# Dressing an Antibody for an Acidic Helical Surface

The surface this antibody covers is mostly helix, thick with glutamate and aspartate. A few basic residues interrupt the acid, leucines and a tyrosine offer greasy patches, and a short stretch of strand lies at one edge. It belongs to prefoldin subunit alpha, part of a chaperone that hands unfolded proteins to a chaperonin. Every structure and ranking below was computed by a prediction model; none has been tested at the bench.

The binder is an antibody Fv, a heavy-chain and a light-chain variable domain, each numbered sequentially from its first residue. Each mutant was compared with the incumbent, the best design so far. For the starting design, the model could not settle on a trustworthy way of docking.

Target: MSYSLYQFNGFGELLKYLDSQIESLQKTLEQLEQRYEAVKVRAEKMREIERVLEELMGEKLSPLNEVDYMGLKLVINARAIDELAVLEETIESQRDILDSLVNVRDAIQKLSEHLQGYDGIPILVQLVNGVPVRILLKETE

Starting design: VH: EVQLQQSGAELVKPGASVKLSCTASGFTSTDYKFHWVKQRPEQGLEWIGRILTFNGYTKYDPKFQGKATITADTSSNAAYLQLSSLTSEDTAVYFCARGDSKSAYWGQGTLVTVSS VL: DIVLTQSPASLAVSLGQRATISCRASESALYYGFIYLHWYQQKPGQPPKLLIYRADYLESGIPTRFSGSGSRTDFTLTINPVEADDVATYYCQQSVRGLSAFGGGTKLEIK

Predicted structure:
Amino acid sequence: MSYSLYQFNGFGELLKYLDSQIESLQKTLEQLEQRYEAVKVRAEKMREIERVLEELMGEKLSPLNEVDYMGLKLVINARAIDELAVLEETIESQRDILDSLVNVRDAIQKLSEHLQGYDGIPILVQLVNGVPVRILLKETE
Amino acid sequence: EVQLQQSGAELVKPGASVKLSCTASGFTSTDYKFHWVKQRPEQGLEWIGRILTFNGYTKYDPKFQGKATITADTSSNAAYLQLSSLTSEDTAVYFCARGDSKSAYWGQGTLVTVSS
Amino acid sequence: DIVLTQSPASLAVSLGQRATISCRASESALYYGFIYLHWYQQKPGQPPKLLIYRADYLESGIPTRFSGSGSRTDFTLTINPVEADDVATYYCQQSVRGLSAFGGGTKLEIK
Repeated sequence: MSYSLYQFNGFGELLKYLDSQIESLQKTLEQLEQRYEAVKVRAEKMREIERVLEELMGEKLSPLNEVDYMGLKLVINARAIDELAVLEETIESQRDILDSLVNVRDAIQKLSEHLQGYDGIPILVQLVNGVPVRILLKETE
Repeated sequence: EVQLQQSGAELVKPGASVKLSCTASGFTSTDYKFHWVKQRPEQGLEWIGRILTFNGYTKYDPKFQGKATITADTSSNAAYLQLSSLTSEDTAVYFCARGDSKSAYWGQGTLVTVSS
Repeated sequence: DIVLTQSPASLAVSLGQRATISCRASESALYYGFIYLHWYQQKPGQPPKLLIYRADYLESGIPTRFSGSGSRTDFTLTINPVEADDVATYYCQQSVRGLSAFGGGTKLEIK
């Protein structure tokens, strides 16, 4: 979990920042999906071979060669299916962040339409994993 | 080892509210999703919703909009299900589950009984 | 709204025979290259237990007599050969775009 505290000069600057982050994340997801598809082809081929061998040998092949070193997981001789599992987890997490960003961005857009007196006034925004969770609106006299 | 510990059975009156808890241990990441699933006596599984623990973002099945509220506490690695305006239709076992797109880890369930 | 239709609602199969359970999704389970369709086993008084994930991947510790197949909207769980320990209710689940749904369940009994 990663906390950040940024200052923006009004809601306009915040929305511009969020739109940039959304675009960047969409691009990252496209690249991850392309990698996933390429790895999936190799994984399906290897899985078919593994099924045949497991039938011939009468036992399950070891599906994961992973060791834990001080909380760091090391996957030894990683196979296409091991890479696929990690890609799926990564993509799912990034999709959840993107969905959250889009939802929060739209809420902030609506809020800004009702708080036009804050244009150009500094606001503090707390983000968790890059998603706004708290906006500090300074007192006005 | 990974475990999900759910709070104990609840006996509540119609119209009341109840808050159920689910605490995770043995996980290496606090960014896991918590899912809540309802199962009425001798009925199927119904997905209620899920929460992302890192930002509190929730999604619900439309059927449970207004009935269920899911929250989380990242410091205790826990998720909560609050059910409001209870009726006899809310009598069920409520499971929490955790995992990415698949629910590999399940709690033992919490029985909620709504009786007059 | 995701709707999953399982068939049959109940199934009686002799020991050693094949059981076939179908799940049809109202929306494609394919989302950005991934198939988000999973199968669970539930015995009375127990939480569900994951059997098959992403349509055809066998969860660790699950016997190879369980298998899954299918694509997009049409999915099948196969148990072959059926053993006495397989008496349970089986559910499919789809999760797409942060939303999830379960099928209505299929109760498996031994003849």

## CDR-L1 and CDR-H2 on the helices

The first mutant carried light-chain G33A, in CDR-L1. It ranked better than the starting design and became the incumbent. With glycine there was no reliable pose to read; with alanine there was one, and the new methyl group sat against target Y36. Glycine has no side chain to offer, so a little added nonpolar surface may have helped.

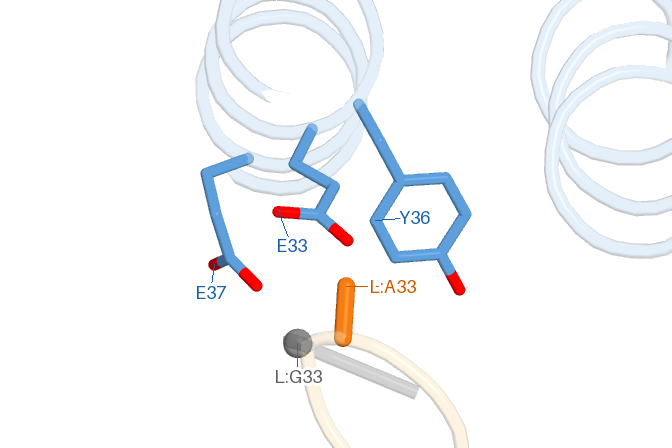
Light-chain G33A, with the old side chain in gray, the new one in orange and target residues E33, Y36 and E37 in blue. Dashes in these pictures mark polar contacts in a single prediction; some don't hold up in repeat predictions, and the text doesn't count them.

Next came heavy-chain Y57K, in CDR-H2. This mutant ranked worse, and the incumbent stayed. Y57 had rested on target D99 and N103, whereas the lysine version yielded no dependable pose. Lysine's charge might have been expected to suit D99, so the loss of the broad aromatic ring is the likelier reason.

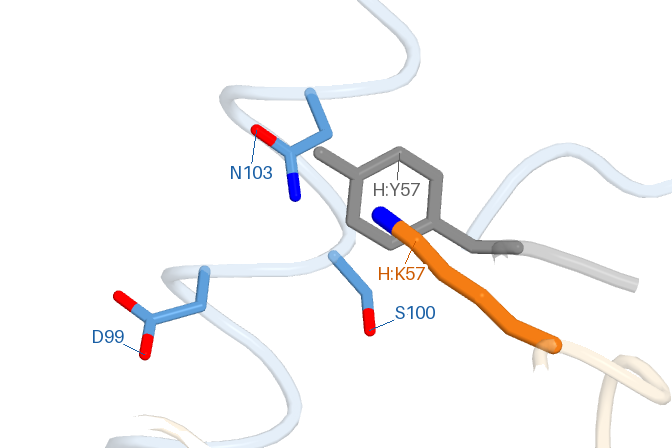
Heavy-chain Y57K, shown with target residues D99, S100 and N103.

Heavy-chain L52M changed another CDR-H2 residue. The mutant scored below the incumbent, which was kept. In the incumbent, L52 lay against target D96; with methionine, the docking became too uncertain to interpret. Both side chains are nonpolar, so greasiness alone cannot account for the drop, and the contacts do not reveal what does.

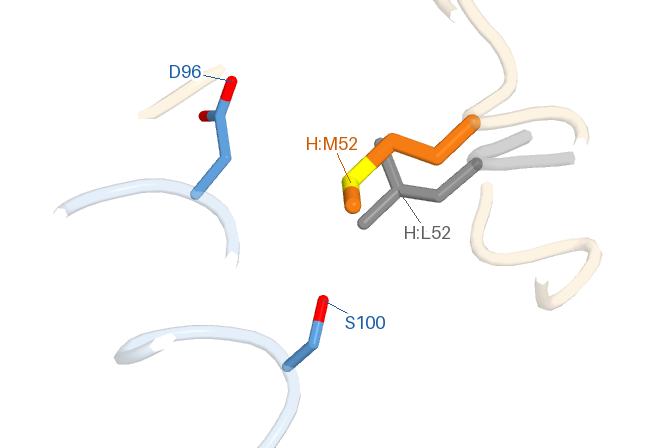
Heavy-chain L52M, shown with target residues D96 and S100.

## CDR-L2 and CDR-H1 at the edges

Light-chain Y57F, in CDR-L2, removed a single hydroxyl group. The mutant ranked level with the incumbent and was not carried forward. Tyrosine had touched target I81; phenylalanine kept that contact and also leaned on target R47. The hydroxyl seems to contribute little here, which fits an aromatic ring resting on a nonpolar neighbor.

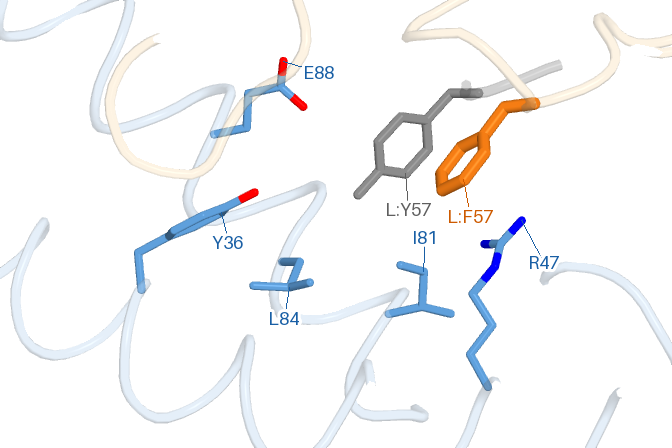
Light-chain Y57F, shown with target residues Y36, R47, I81, L84 and E88.

Heavy-chain K33R, in CDR-H1, exchanged one basic residue for another. By the model, the mutant was less likely to bind, and the incumbent held its place. K33 had formed salt bridges with target E92 and D96, but no believable pose emerged with arginine. Since the positive charge was preserved, the bulkier arginine head may simply have fitted less well.

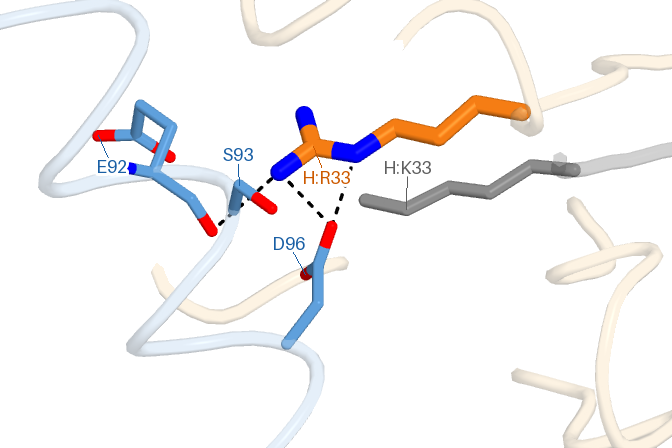
Heavy-chain K33R, shown with target residues E92, S93 and D96.

## CDR-H2 against the middle of the helix

Heavy-chain L52K returned to the residue beside target D96. It ranked worse, so the incumbent remained, with leucine in place. The nonpolar contact with D96 could no longer be relied on, because the mutant had no well-defined pose. A lysine near an aspartate sounds attractive on charge alone, yet the prediction went the other way, and the contacts do not say why.

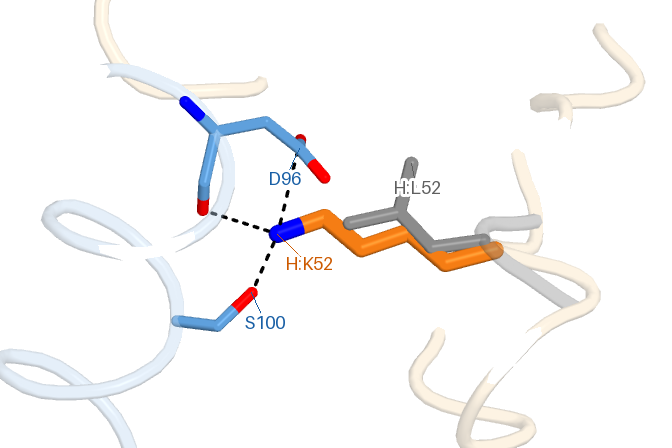
Heavy-chain L52K, shown with target residues D96 and S100.

Heavy-chain N55K altered the CDR-H2 residue facing target S100. The mutant scored far below the incumbent, which was retained. N55 had made a hydrogen bond to S100; the lysine version gave no pose firm enough to show a replacement. A long, charged side chain is probably a poor stand-in for a compact, neutral one at this spot.

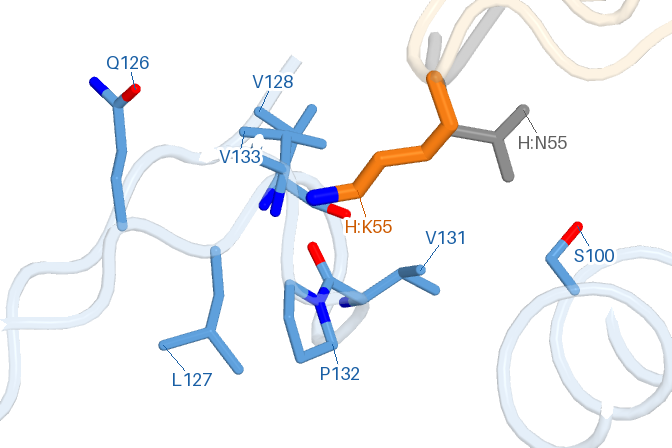
Heavy-chain N55K, with the variant laid onto the earlier design's pose, near target residues S100, Q126, L127, V128, V131, P132 and V133.

## CDR-H3 and CDR-L1 beside the glutamates

One mutant combined three substitutions: heavy-chain D100T and S101I, both in CDR-H3, and light-chain L30Y, in CDR-L1. It ranked better and became the new incumbent. D100 had placed a negative charge near target E89; T100 instead rested on target E92. S101 had made only slight contact with E92, while I101 lay against target E88, E89 and E92. Position 30 had no lasting contact before or after.

Elsewhere, heavy-chain Y32 gained a hydrogen bond to the backbone of target S93, light-chain D56 a salt bridge with target R47, and light-chain T64 a contact with target K60. Removing a negative charge from an acidic neighborhood plausibly helped, but the three changes were never separated, so none can claim the gain.

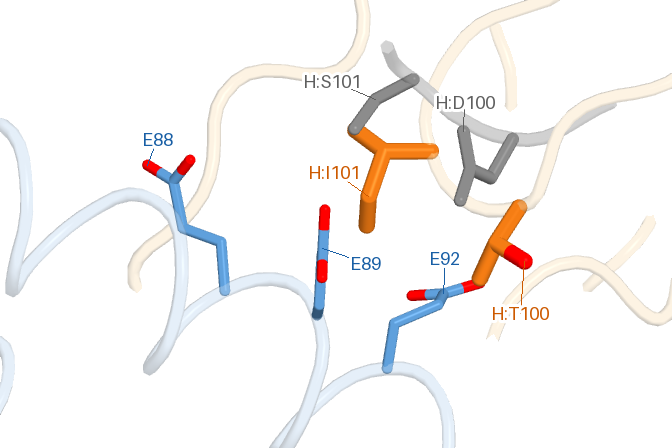
Heavy-chain S101I and D100T, shown with target residues E88, E89 and E92.

Light-chain A33V then enlarged the small CDR-L1 side chain. The result was a near tie, and the incumbent kept its alanine. Valine still touched target Y36 and reached target E37 as well. The backbone of light-chain D56 gained a hydrogen bond to target R47, while light-chain T64 lost its contact with target K60. The extra nonpolar bulk appears to be tolerated without adding much.

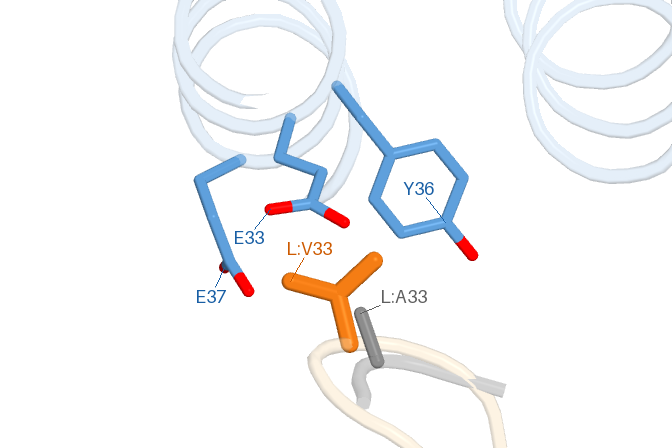
Light-chain A33V, shown with target residues E33, Y36 and E37.

Another triple mutant joined heavy-chain K33S and N55T to light-chain Y36S, in CDR-L1. It ranked far worse, leaving the incumbent unchanged. Three polar links were put at risk together: K33's salt bridges with target E92 and D96, N55's hydrogen bond to target S100, and light-chain Y36's hydrogen bond to target E92. The mutant had no pose clear enough to show what survived. Losing lysine's positive charge beside two acids may have hurt, though the blame cannot be divided among the three.

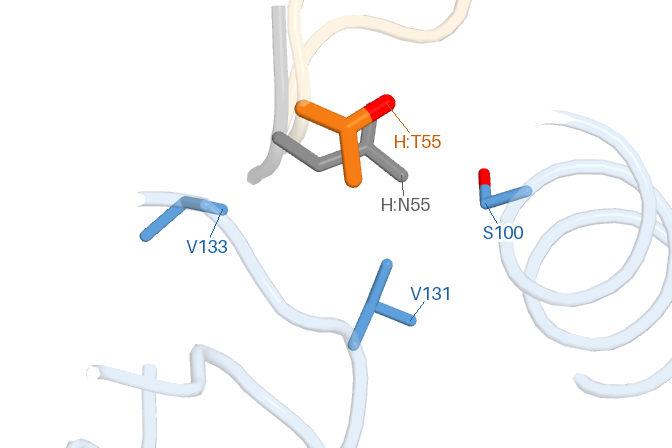
Heavy-chain N55T, shown with target residues S100, V131 and V133.

Light-chain Y36D changed that last position by itself. The mutant ranked far better and became the incumbent. Y36 had hydrogen-bonded to target E92; D36 sat uncomfortably near that same glutamate but formed a salt bridge with target R95. The attraction to R95 probably outweighed the repulsion from E92.

Other contacts shifted too. Heavy-chain Y57 moved from target N103 to V131 and hydrogen-bonded to the backbone of P132, while heavy-chain K59 took up contact with N103. Heavy-chain T100 let go of target E92, and light-chain R54 of target E88.

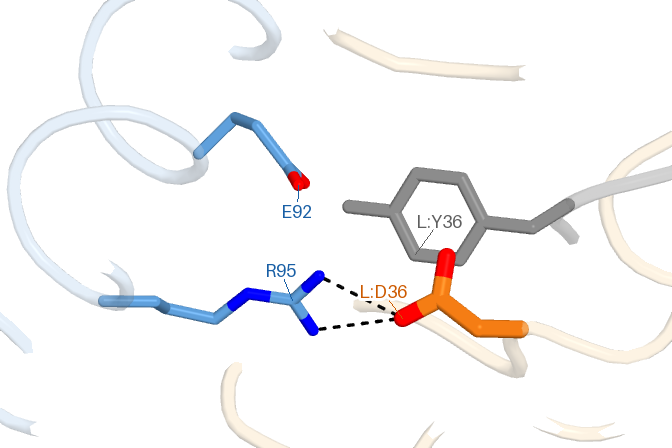
Light-chain Y36D, shown with target residues E92 and R95.

## CDR-H1 and CDR-L1 around D96 and R95

Heavy-chain Y32N altered CDR-H1. This mutant was less likely to bind, by the model, and the incumbent stayed. Y32 had hydrogen-bonded to the backbone of target E92 and S93 and to D96, while also lying against D96. N32 kept only a faint touch on D96, even as heavy-chain F54 gained contact with target N129. Asparagine is polar but much smaller, which may be why it could not replace the tyrosine.

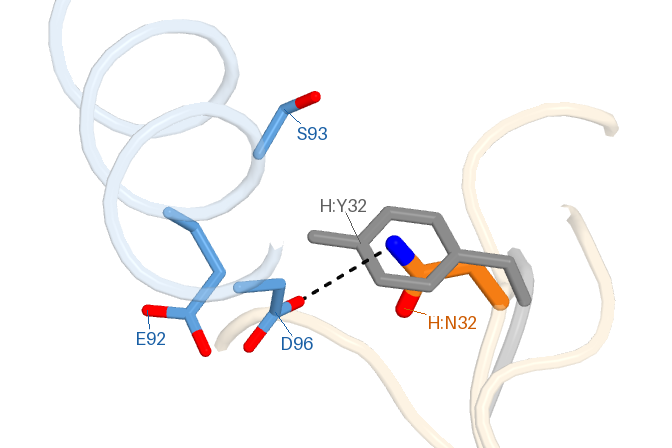
Heavy-chain Y32N, shown with target residues E92, S93 and D96.

Light-chain Y31R put a basic side chain into CDR-L1. The mutant scored below the incumbent, which was kept. Y31 had lain against target R95, with its backbone hydrogen-bonded to the same residue; R31 held no lasting contact. Two positive charges repel, a likely reason for the change.

Around it, light-chain Y30 lost a hydrogen bond to target E33, light-chain Y32 its contact with L29, and heavy-chain K59 its contact with N103. Light-chain R54 and Y57 picked up target E88 and I81, respectively.

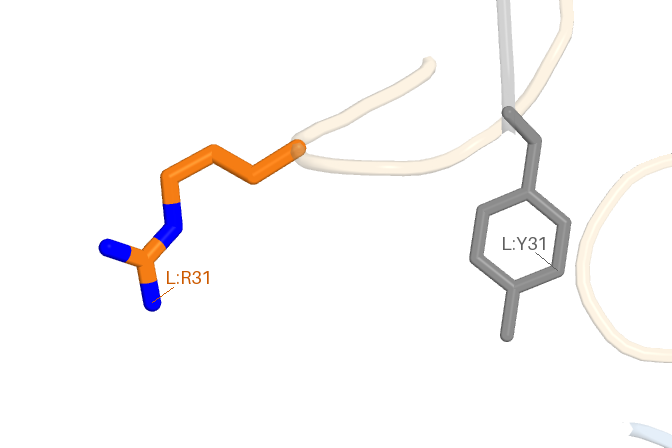
Light-chain Y31R, with the old binder laid onto the new pose and no target residue close enough to be drawn.

Light-chain Y32N changed the neighboring tyrosine. It ranked far worse, and the incumbent was retained. Y32 had rested on target L29, R95 and L98; N32 turned to E33, touching it and forming a hydrogen bond. A small polar side chain is a weak substitute for an aromatic ring among leucines, which probably mattered here. Heavy-chain Y57 also shifted back to target N103, losing V131 and its bond to the P132 backbone, and heavy-chain Y32 lost its bond to the E92 backbone.

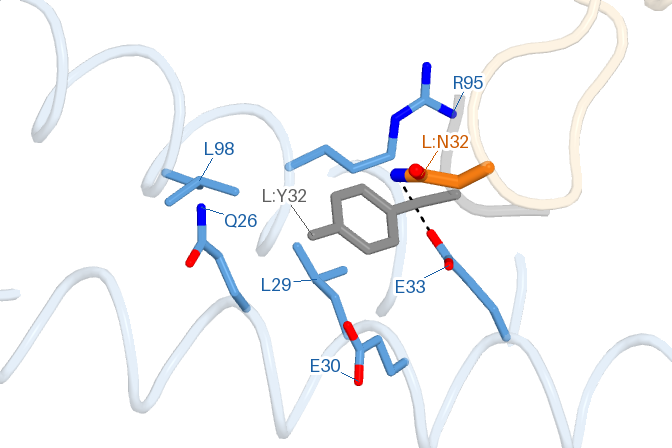
Light-chain Y32N, shown with target residues Q26, L29, E30, E33, R95 and L98.

The best design overall was therefore the one that introduced light-chain Y36D, on top of light-chain G33A and L30Y and heavy-chain D100T and S101I. It ranked far better than the starting design, with moderate confidence in its predicted interface.

Final design: VH: EVQLQQSGAELVKPGASVKLSCTASGFTSTDYKFHWVKQRPEQGLEWIGRILTFNGYTKYDPKFQGKATITADTSSNAAYLQLSSLTSEDTAVYFCARGTIKSAYWGQGTLVTVSS VL: DIVLTQSPASLAVSLGQRATISCRASESAYYYAFIDLHWYQQKPGQPPKLLIYRADYLESGIPTRFSGSGSRTDFTLTINPVEADDVATYYCQQSVRGLSAFGGGTKLEIK

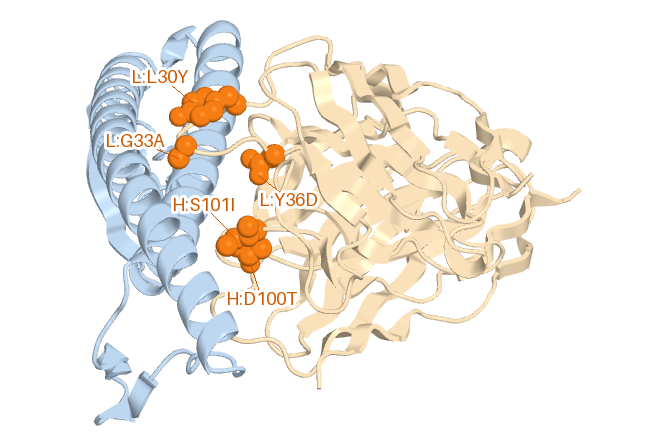
The whole final complex, with the target in pale blue, the binder in pale orange and the side chains that differ from the start as orange spheres.

## What this target wants from a binder

The predictions favor matching each charge to its immediate neighbor, not to the acidic surface as a whole. Heavy-chain position 33 favors lysine, facing target E92 and D96; arginine ranked worse despite its equal charge. Light-chain position 36 favors aspartate, paired with target R95.

Aromatic side chains carry much of the rest. Tyrosine is favored at heavy-chain 32 and 57 and at light-chain 31 and 32. At light-chain 57, tyrosine and phenylalanine ranked alike. Heavy-chain 52 favors leucine over both methionine and lysine, and heavy-chain 55 favors asparagine over lysine; threonine there was tried only alongside other changes. Light-chain 33 favors a small nonpolar side chain, with alanine and valine about equal.

In CDR-H3, threonine at 100 and isoleucine at 101 look suitable beside the glutamates, but they arrived together with light-chain Y30, so their separate worth is unknown.

The predictions advise against lysine at heavy-chain 52, 55 or 57, even with acids close by, and against arginine at light-chain 31, next to R95. They also disfavor trading the tyrosines at heavy-chain 32 or light-chain 32 for asparagine.